Side-chain replacements in a nanobody against a PCRF domain-containing protein

A methionine stands out from a helix of the target, a PCRF domain-containing protein from Chloroflexota, offering a greasy side chain between two acidic neighbours, each a helical turn away. The binder is a nanobody, and both chains are numbered sequentially, without an antibody numbering scheme. All structures here are modelled, so every effect on binding is a prediction rather than a measurement.

Target sequence: MDALKQEVRQAWEERVIEAQTKIWETIEPELARWQYEQMNAQRLLSKAQDQAGRETWQTQVDVYQMLVIEAENDLEKEQEELALCEAMIAEIDADLAASD

Starting nanobody: QVQLVESGGGLVQAGDSLRLACAASGITFSSYSIGWFRQAPGKEREYIARITSDDGRTYYADSVKGRYTISRDNAKNTAYLQMNSLKPEDTANYYCAAGDAASYYFKNIIESYWGQGTQVTVSS

Structure prediction before any mutation:
């Protein structure tokens, strides 16, 4: 009984590691990159001297804002996965403690 | 010659539905992500939704999540935006765009192609 609960607990812990890895190694670096690129595009837009330059940098601002929003949505999704996994682990730990 | 043409806009009442289409030519459509943006008078252009090229993953801005659905038909070189439960604040000119994020890694800009827009007006 307790050995089976420990196996289920381990599966939830592996999902925690997967979600944390996606956040740390992919999502947060991409979000920071796109935020930086958007700020840079906004700066270049403010310096544009003609309509073609303004269109170019306004387009980049819009595209980087899209990528920021998408990365923020991906982050929220993984944070929700983490919260679920942590709640399930806590439930298993409470069950194990109660059986003692 | 790359061309994106939006269609399906019009005047509707609050609560109505509309379906926009974005027909593409002059690109390998299946290789491009397709996004929708909108611009209301006096406002900056706002991202709405995107569908990726290979896996068809979809993204939505919070303002439209749950009401809009993006899809694509690669055989017809067309993307669609289904808009339900329309509100007066959805009134805007709607643009589709085809993007190639790979250009960021080679050229430090993201190349994109844009349509000229289709107007959606939602009266109360």
């Amino acid at each position: 009984m307790d050995a089976l609960k420990q196996e289920v607990r381990q599966a939830w812990e592996e999902r925690v590691i997967e979600a944390q890895t996606k956040i740390w190694e992919t999502i947060e670096p991409e979000l920071a990159r796109w935020q930086y690129e958007q700020m840079n595009a906004q700066r270049l837009l403010s310096k544009a001297q003609d309509q073609a330059g303004r269109e170019t940098w306004q387009t980049q601002v819009d595209v980087y804002q899209m990528l920021v929003i998408e990365a923020e949505n991906d982050l929220e999704k993984e944070q929700e996965e983490l919260a679920l996994c942590e709640a399930m682990i806590a439930e298993i730990d409470a069950d194990l403690a109660a059986s003692d | 010659q790359v061309q994106l043409v939006e269609s399906g806009g019009g005047l509707v009442q609050a609560g109505d539905s509309l379906r926009l289409a974005c027909a593409a030519s002059g690109i390998t459509f299946s290789s491009y992500s397709i996004g929708w943006f909108r611009q209301a008078p006096g406002k900056e252009r706002e991202y709405i939704a995107r569908i990726t090229s290979d896996d068809g993953r979809t993204y939505y801005a919070d303002s439209v999540k749950g009401r809009y659905t993006i899809s694509r038909d690669n055989a017809k070189n067309t993307a669609y935006l289904q808009m339900n439960s329309l509100k007066p604040e959805d009134t805007a000119n709607y643009y589709c765009a085809a993007g190639d994020a790979a250009s960021y890694y080679f050229k430090n800009i993201i190349e994109s192609y844009w349509g000229q827009g289709t107007q959606v007006t939602v009266s109360s």

In the starting model, binder residues F37, Y47 and R50 surround that methionine, target M66. Its acidic neighbours form salt bridges, D62 with binder R45 and E70 with binder R50. From the binder's CDR3 loop, I109 and I110 reach target W57, Q60, V63 and Y64. Each mutant is made from the best design so far and compared with it.

After Y59N+I110V, the binder is predicted to bind far more loosely. Binder Y59, in CDR2, rests against target E70 and D74 and hydrogen-bonds to D74. Binder I110 lies against target V63 and Y64, with its backbone bonded to Q60. Both replacements shorten a contacting side chain, but the mutant cannot be placed reliably on the target, so neither can be singled out. The starting design stays.

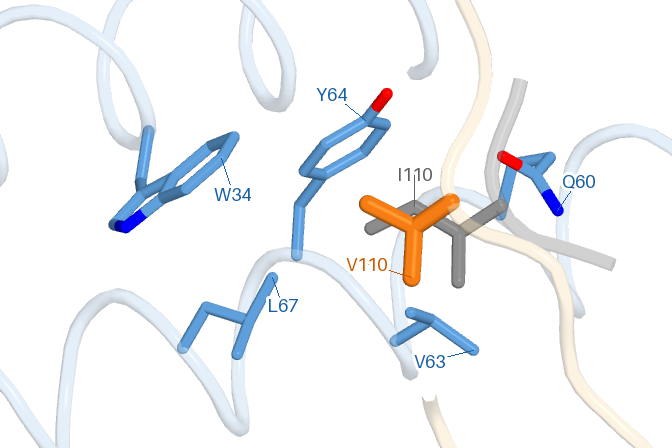
Binder I110V, with the old side chain in gray, the new one in orange, and target W34, Q60, V63, Y64 and L67 in blue. Throughout, dashed lines are the polar contacts of just the one model drawn; only those that persist from model to model count as bonds in the text.

If G99F is made, binding to the target is expected to be better. The glycine in the binder's CDR3 has no lasting contact, whereas phenylalanine settles against target V63 and M66. The ring probably covers nonpolar surface that glycine leaves open, a gain that seems to outweigh binder Y59 losing its packing against target D74. G99F is carried forward.

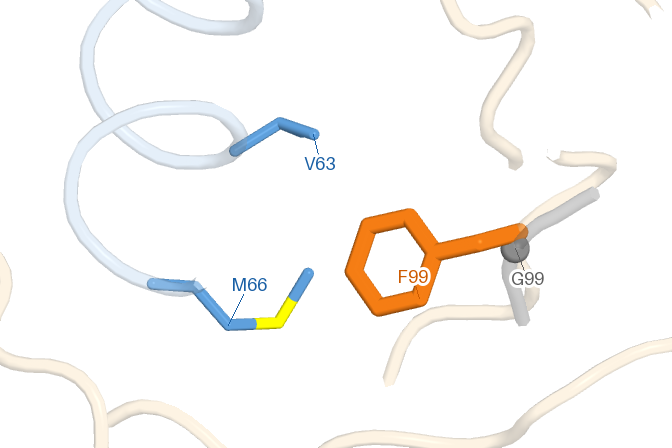
Binder G99F beside target V63 and M66.

Y104H+Y105F+N108G, all in CDR3, is predicted to make a better binder. In the best design so far, binder Y104 lies against target R33, W34, E37 and Y64 and hydrogen-bonds to E37, and histidine keeps none of this. Binder F105 grazes target R33, where the tyrosine had no steady partner. Binder N108 only brushes target Y64, while G108 also comes close to E37, W57 and Q60. These contacts do not explain the gain, though glycine may let the loop sit more comfortably. All three replacements are kept.

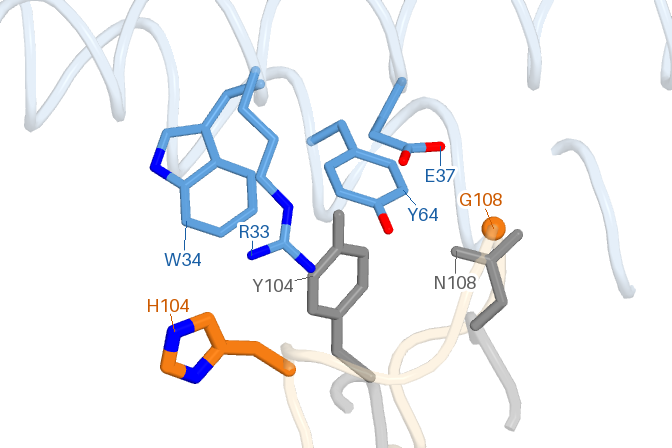
Binder Y104H and N108G with target R33, W34, E37 and Y64.

The predicted interaction between the target and the I109N mutant suffers. The binder's isoleucine fits against target W57 and Q60, but asparagine leaves W57 and merely skims Q60 and Y64. A small polar amide is presumably a poor substitute for a branched hydrocarbon next to a tryptophan ring. I109 stays.

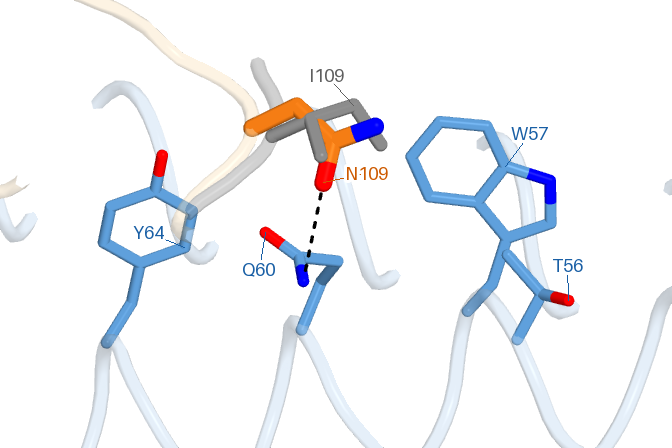
Binder I109N near target T56, W57, Q60 and Y64.

Computed binding strength for the S112W mutant is far lower than for the best design so far. This CDR3 serine only just reaches target T59 and V63, while tryptophan presses against both and against M66. Hydrogen bonds appear from binder H104 to target Y64 and from binder W114 to target T59, but the backbone bond from binder Y60 to target N73 is lost. The bulky ring may disturb the wider fit even as it adds local contacts. The replacement is dropped.

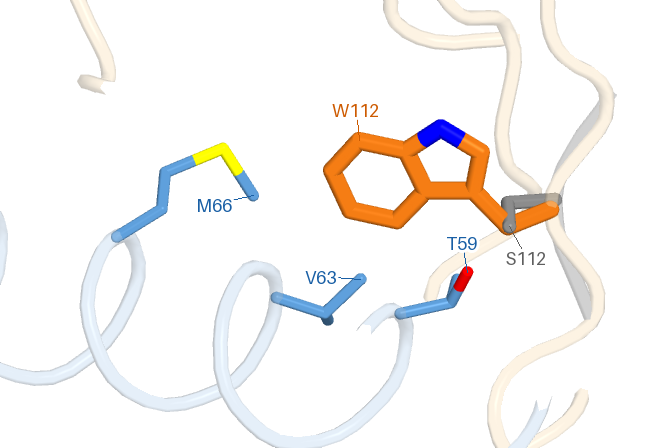
Binder S112W with target T59, V63 and M66.

In a word, the prediction for G108S is neutral. Binder G108 lightly touches target E37, W57, Q60 and Y64, and serine exchanges those touches for a backbone hydrogen bond to Y64. The loop seems to tolerate a small side chain here without profiting from it, and glycine is retained.

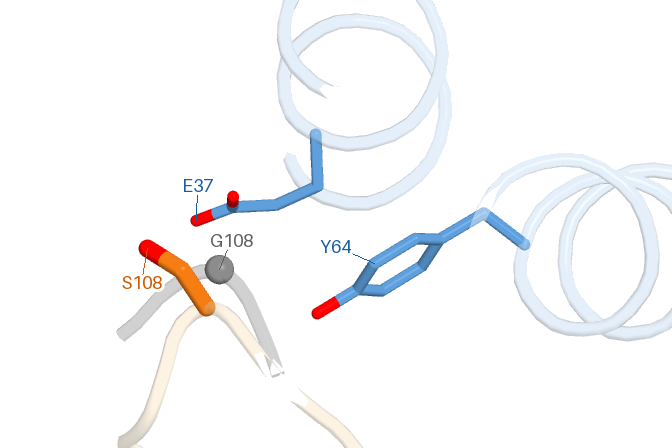
Binder G108S beside target E37 and Y64.

After R50W+G108P, the binder is expected to hold the target much more loosely. Binder R50, in CDR2, both leans on target M66 and pairs with the charge of E70, and tryptophan cannot form that salt bridge. Proline restricts the backbone where binder G108 passes close to the target. Either could be costly, but the mutant has no trustworthy bound arrangement from which to judge. Neither is kept.

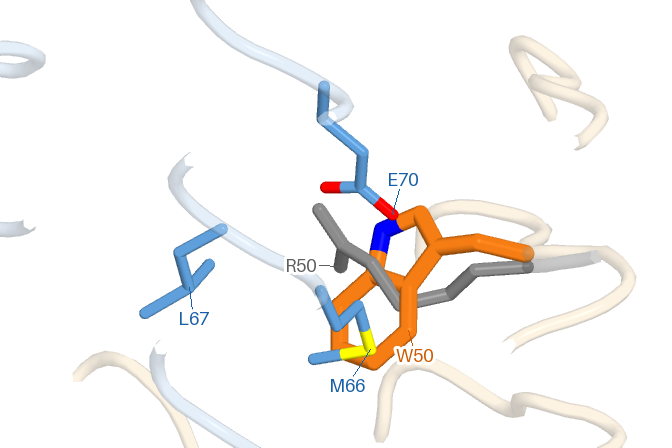
Binder R50W, laid onto the earlier design's pose, with target M66, L67 and E70.

If I110L is made, binding is expected to be poorer. Leucine preserves the binder's backbone hydrogen bond to target Q60 and its packing against V63, but loses Y64. The two side chains are isomers, so shape is the probable cause: isoleucine branches next to the backbone, which may let it meet both target residues at once. I110 stays.

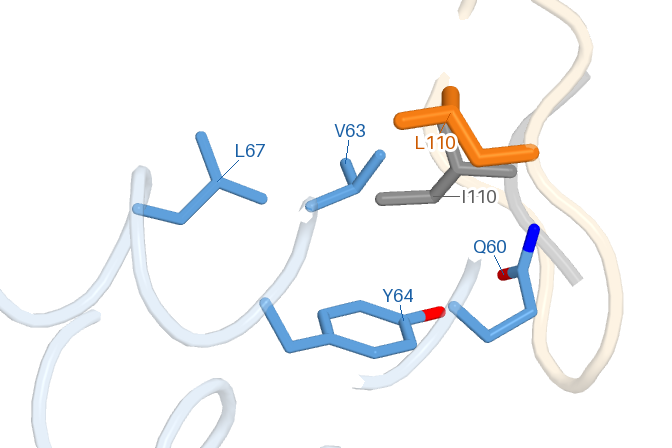
Binder I110L among target Q60, V63, Y64 and L67.

R50I+F106W is predicted to give a far worse binder. Isoleucine lacks the reach and charge with which binder R50 engages target M66 and E70, while F106, in CDR3, has no stable contact to lose at this stage. The modelled placement is too uncertain to supply new contacts. Both mutants that remove the charge at position 50 fare badly, which points to the salt bridge, although each carries another replacement. This pair is discarded.

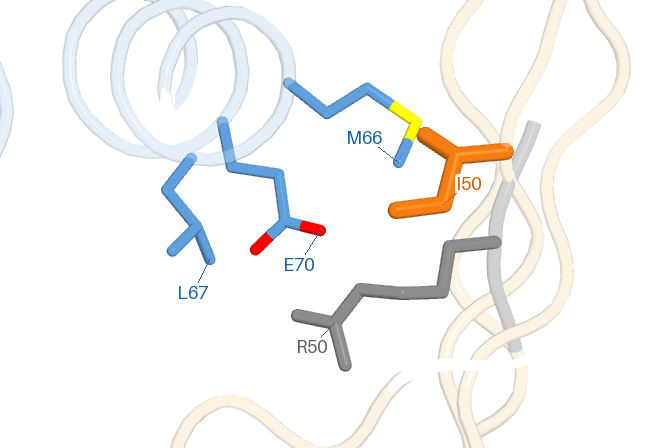
Binder R50I with target M66, L67 and E70.

The modelled interaction between the target and the F99I+F105Y+I110V mutant is essentially unaffected. Binder I99 keeps target M66 but gives up V63, and Y105 lies against target W34 where F105 grazed R33. Binder V110, branched like isoleucine, retains the contacts with target Q60, V63 and Y64. Binder H104 also gains packing against target E37 and Y64 and a hydrogen bond to Y64. Gains and losses may cancel, and the best design so far is unchanged.

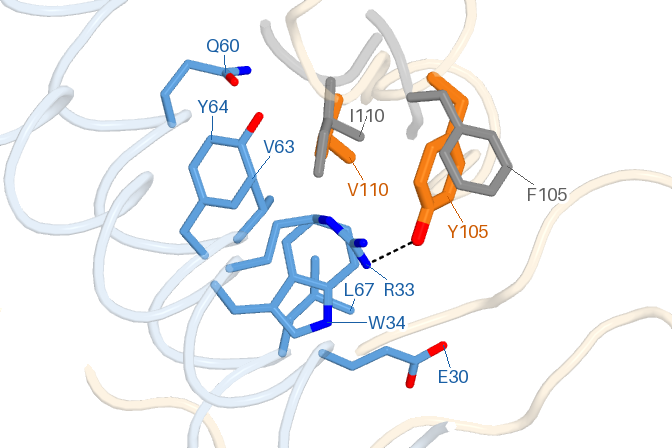
Binder I110V and F105Y with target R33, W34, Q60, V63 and Y64.

Predicted binding strength for F99V+F105Y+F106Y is lower than for the best design so far. Binder V99 reaches target M66 but no longer V63. Binder Y105 turns a light touch on target R33 into packing against R33, W34 and E37, while position 106 remains without a steady partner. Elsewhere, binder R50 and W114 gain packing against target E70 and D62 respectively, but binder Y60 loses its backbone bond to target N73. Valine may be too small to stand in for the ring at 99, though its effect is not isolated. None of the three is kept.

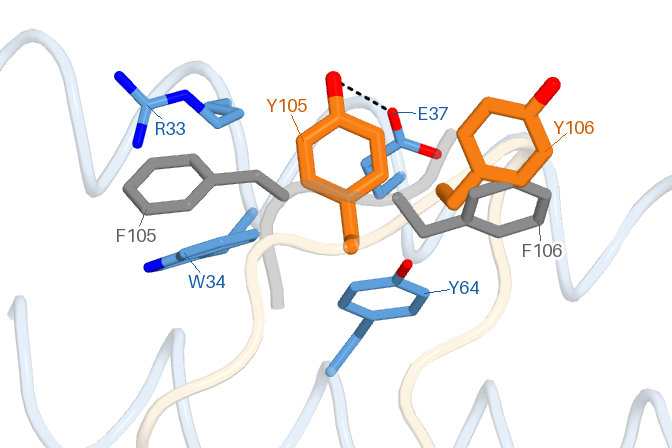
Binder F105Y and F106Y near target R33, W34, E37 and Y64.

Summed up in a word, the forecast for I110G is worse. Without its side chain, binder position 110 loses target V63 and Y64, and even the backbone bond to Q60. The binder shifts, so that its R45 gains packing against target D62, its I109 leaves target W57, and its Y59 loses the hydrogen bond to target D74. The isoleucine appears to help seat the whole nanobody, and it stays.

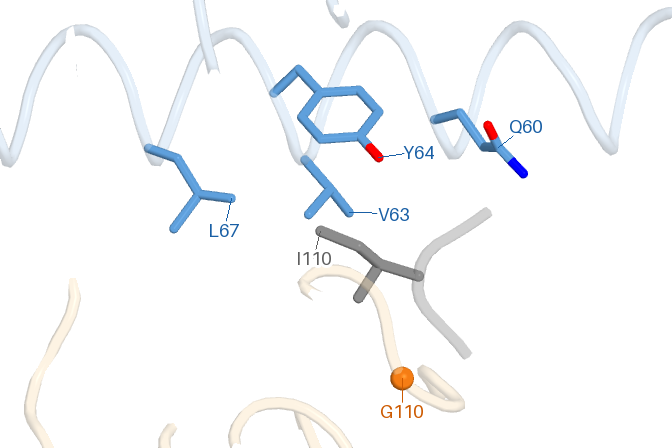
Binder I110G with target Q60, V63, Y64 and L67.

After Y59N+K107G, the binder is predicted to bind more tightly. Binder N59 still rests against target E70, but hydrogen-bonds to N73 where the tyrosine bonded to D74. In CDR3, K107 has no lasting contact, whereas G107 makes a backbone hydrogen bond to target Y64, and binder F105 now meets target L67. Glycine may let the loop draw closer to the helix. Y59N also appears in the first mutant, which fares much worse, so its own contribution is unclear. Both replacements are carried forward.

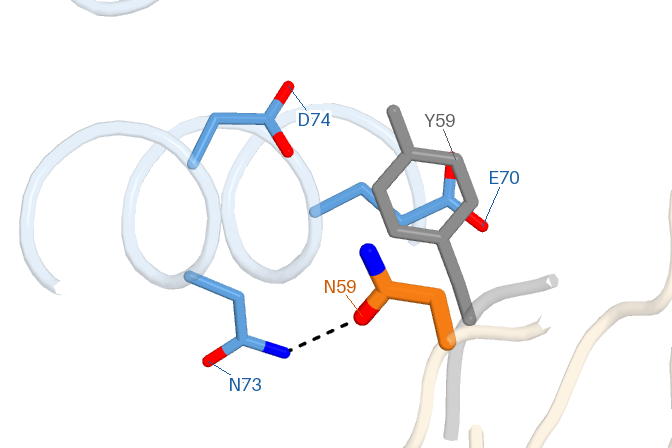
Binder Y59N beside target E70, N73 and D74.

If N59G+G107R is made, binding is expected to be far poorer. Binder G59 loses the hydrogen bond to target N73 and scarcely reaches E70. Binder R107 gives up the backbone bond to target Y64 without finding another partner, and F105 comes away from target L67. Added packing of binder R45 and W114 against target D62, and of binder R50 against target E70, does not compensate. Losing the contacts just gained is the probable cause, so N59 and G107 remain.

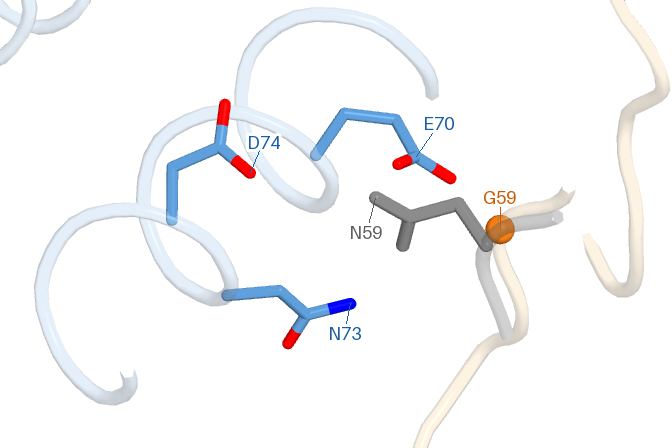
Binder N59G with target E70, N73 and D74.

R50K+F99L+I109Y is modelled as a worse binder. Each new side chain keeps its predecessor's partners: binder K50 has target M66 and the E70 salt bridge, L99 has target V63 and M66, and Y109 has target W57 and Q60. Binder K50 and W114 even add packing, against target E70 and D62 respectively. However, binder Y47 loses both its hydrogen bond and its packing with target E70. Lysine may rearrange the neighbourhood of that glutamate, but the three effects cannot be separated. The mutant is set aside.

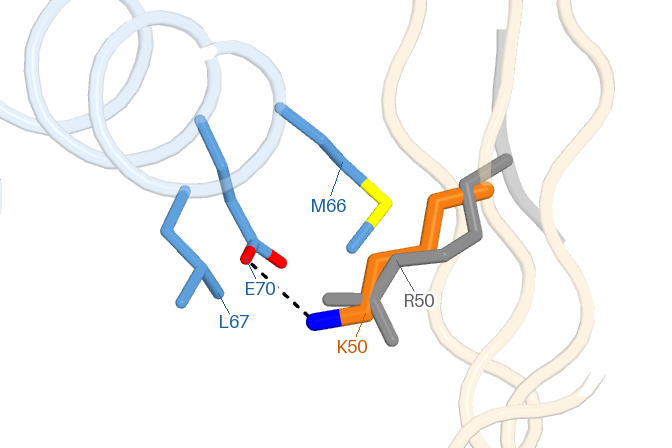
Binder R50K near target M66, L67 and E70.

The interaction between the target and the F106H+I110L+S112T mutant is predicted to suffer. Binder F106 by now makes a backbone hydrogen bond to target R33, which histidine loses. Binder L110 again keeps target Q60 and V63 but misses Y64, and T112 skims target T59 and V63 just as serine does. Since I110L is unfavourable alone, it plausibly accounts for some of the decline. Nothing is carried forward.

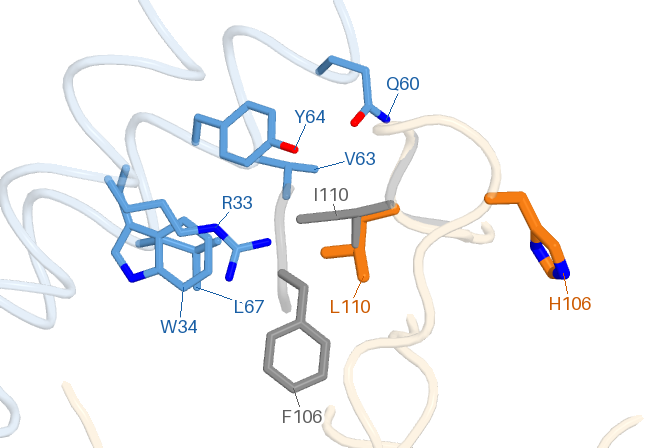
Binder I110L and F106H with target R33, W34, Q60, V63 and Y64.

Computed binding strength for the F106I mutant seems level with the best design so far. Isoleucine keeps the binder's backbone hydrogen bond to target R33, which suggests that this contact does not require an aromatic ring. F106 is retained.

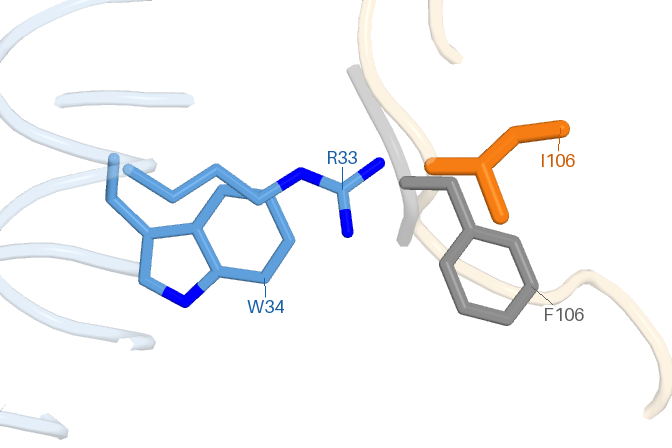
Binder F106I beside target R33 and W34.

The overall best design is Y59N+G99F+Y104H+Y105F+K107G+N108G. It is predicted to bind far better than the starting nanobody, and its interface is modelled with confidence.

Final nanobody: QVQLVESGGGLVQAGDSLRLACAASGITFSSYSIGWFRQAPGKEREYIARITSDDGRTNYADSVKGRYTISRDNAKNTAYLQMNSLKPEDTANYYCAAFDAASHFFGGIIESYWGQGTQVTVSS

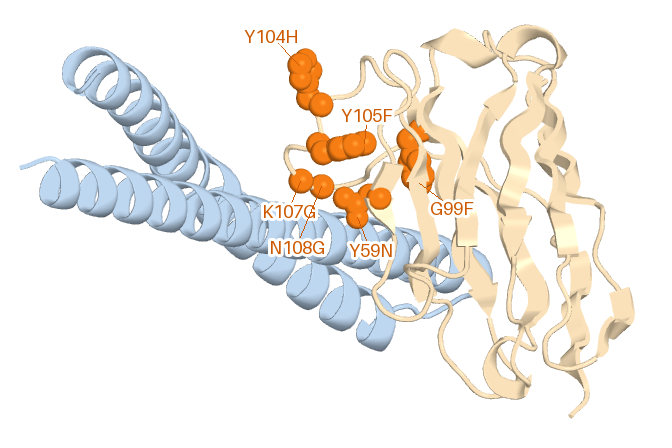
The final complex, with the target in pale blue, the binder in pale orange and the side chains that differ from the start as orange spheres.

The predictions favour a binder that covers the nonpolar patch at target V63 and M66 while pairing with the acids beside it. The binder's framework supplies much of this, with F37 and Y47 on target M66, R45 bridging to target D62 and W114 on target T59, although none of these is varied. Phenylalanine at binder position 99 is the one gain traced to a single replacement. In CDR2, the favoured residues are arginine at 50, sharing target E70 with binder Y47, and asparagine at 59, reaching target N73, at least when accompanied by G107.

In CDR3, the models favour isoleucine at 109 against target W57 and isoleucine at 110 against target V63 and Y64, where valine can keep the same contacts. Glycines at binder 107 and 108 bring the backbone up to target Y64, and binder F105 lies against target W34 and L67. Serine at 108 and isoleucine at 106 are tolerated. The predictions argue against tryptophan at binder 112, asparagine at 109, leucine or glycine at 110 and, on the evidence of combined replacements only, giving up the arginine at 50.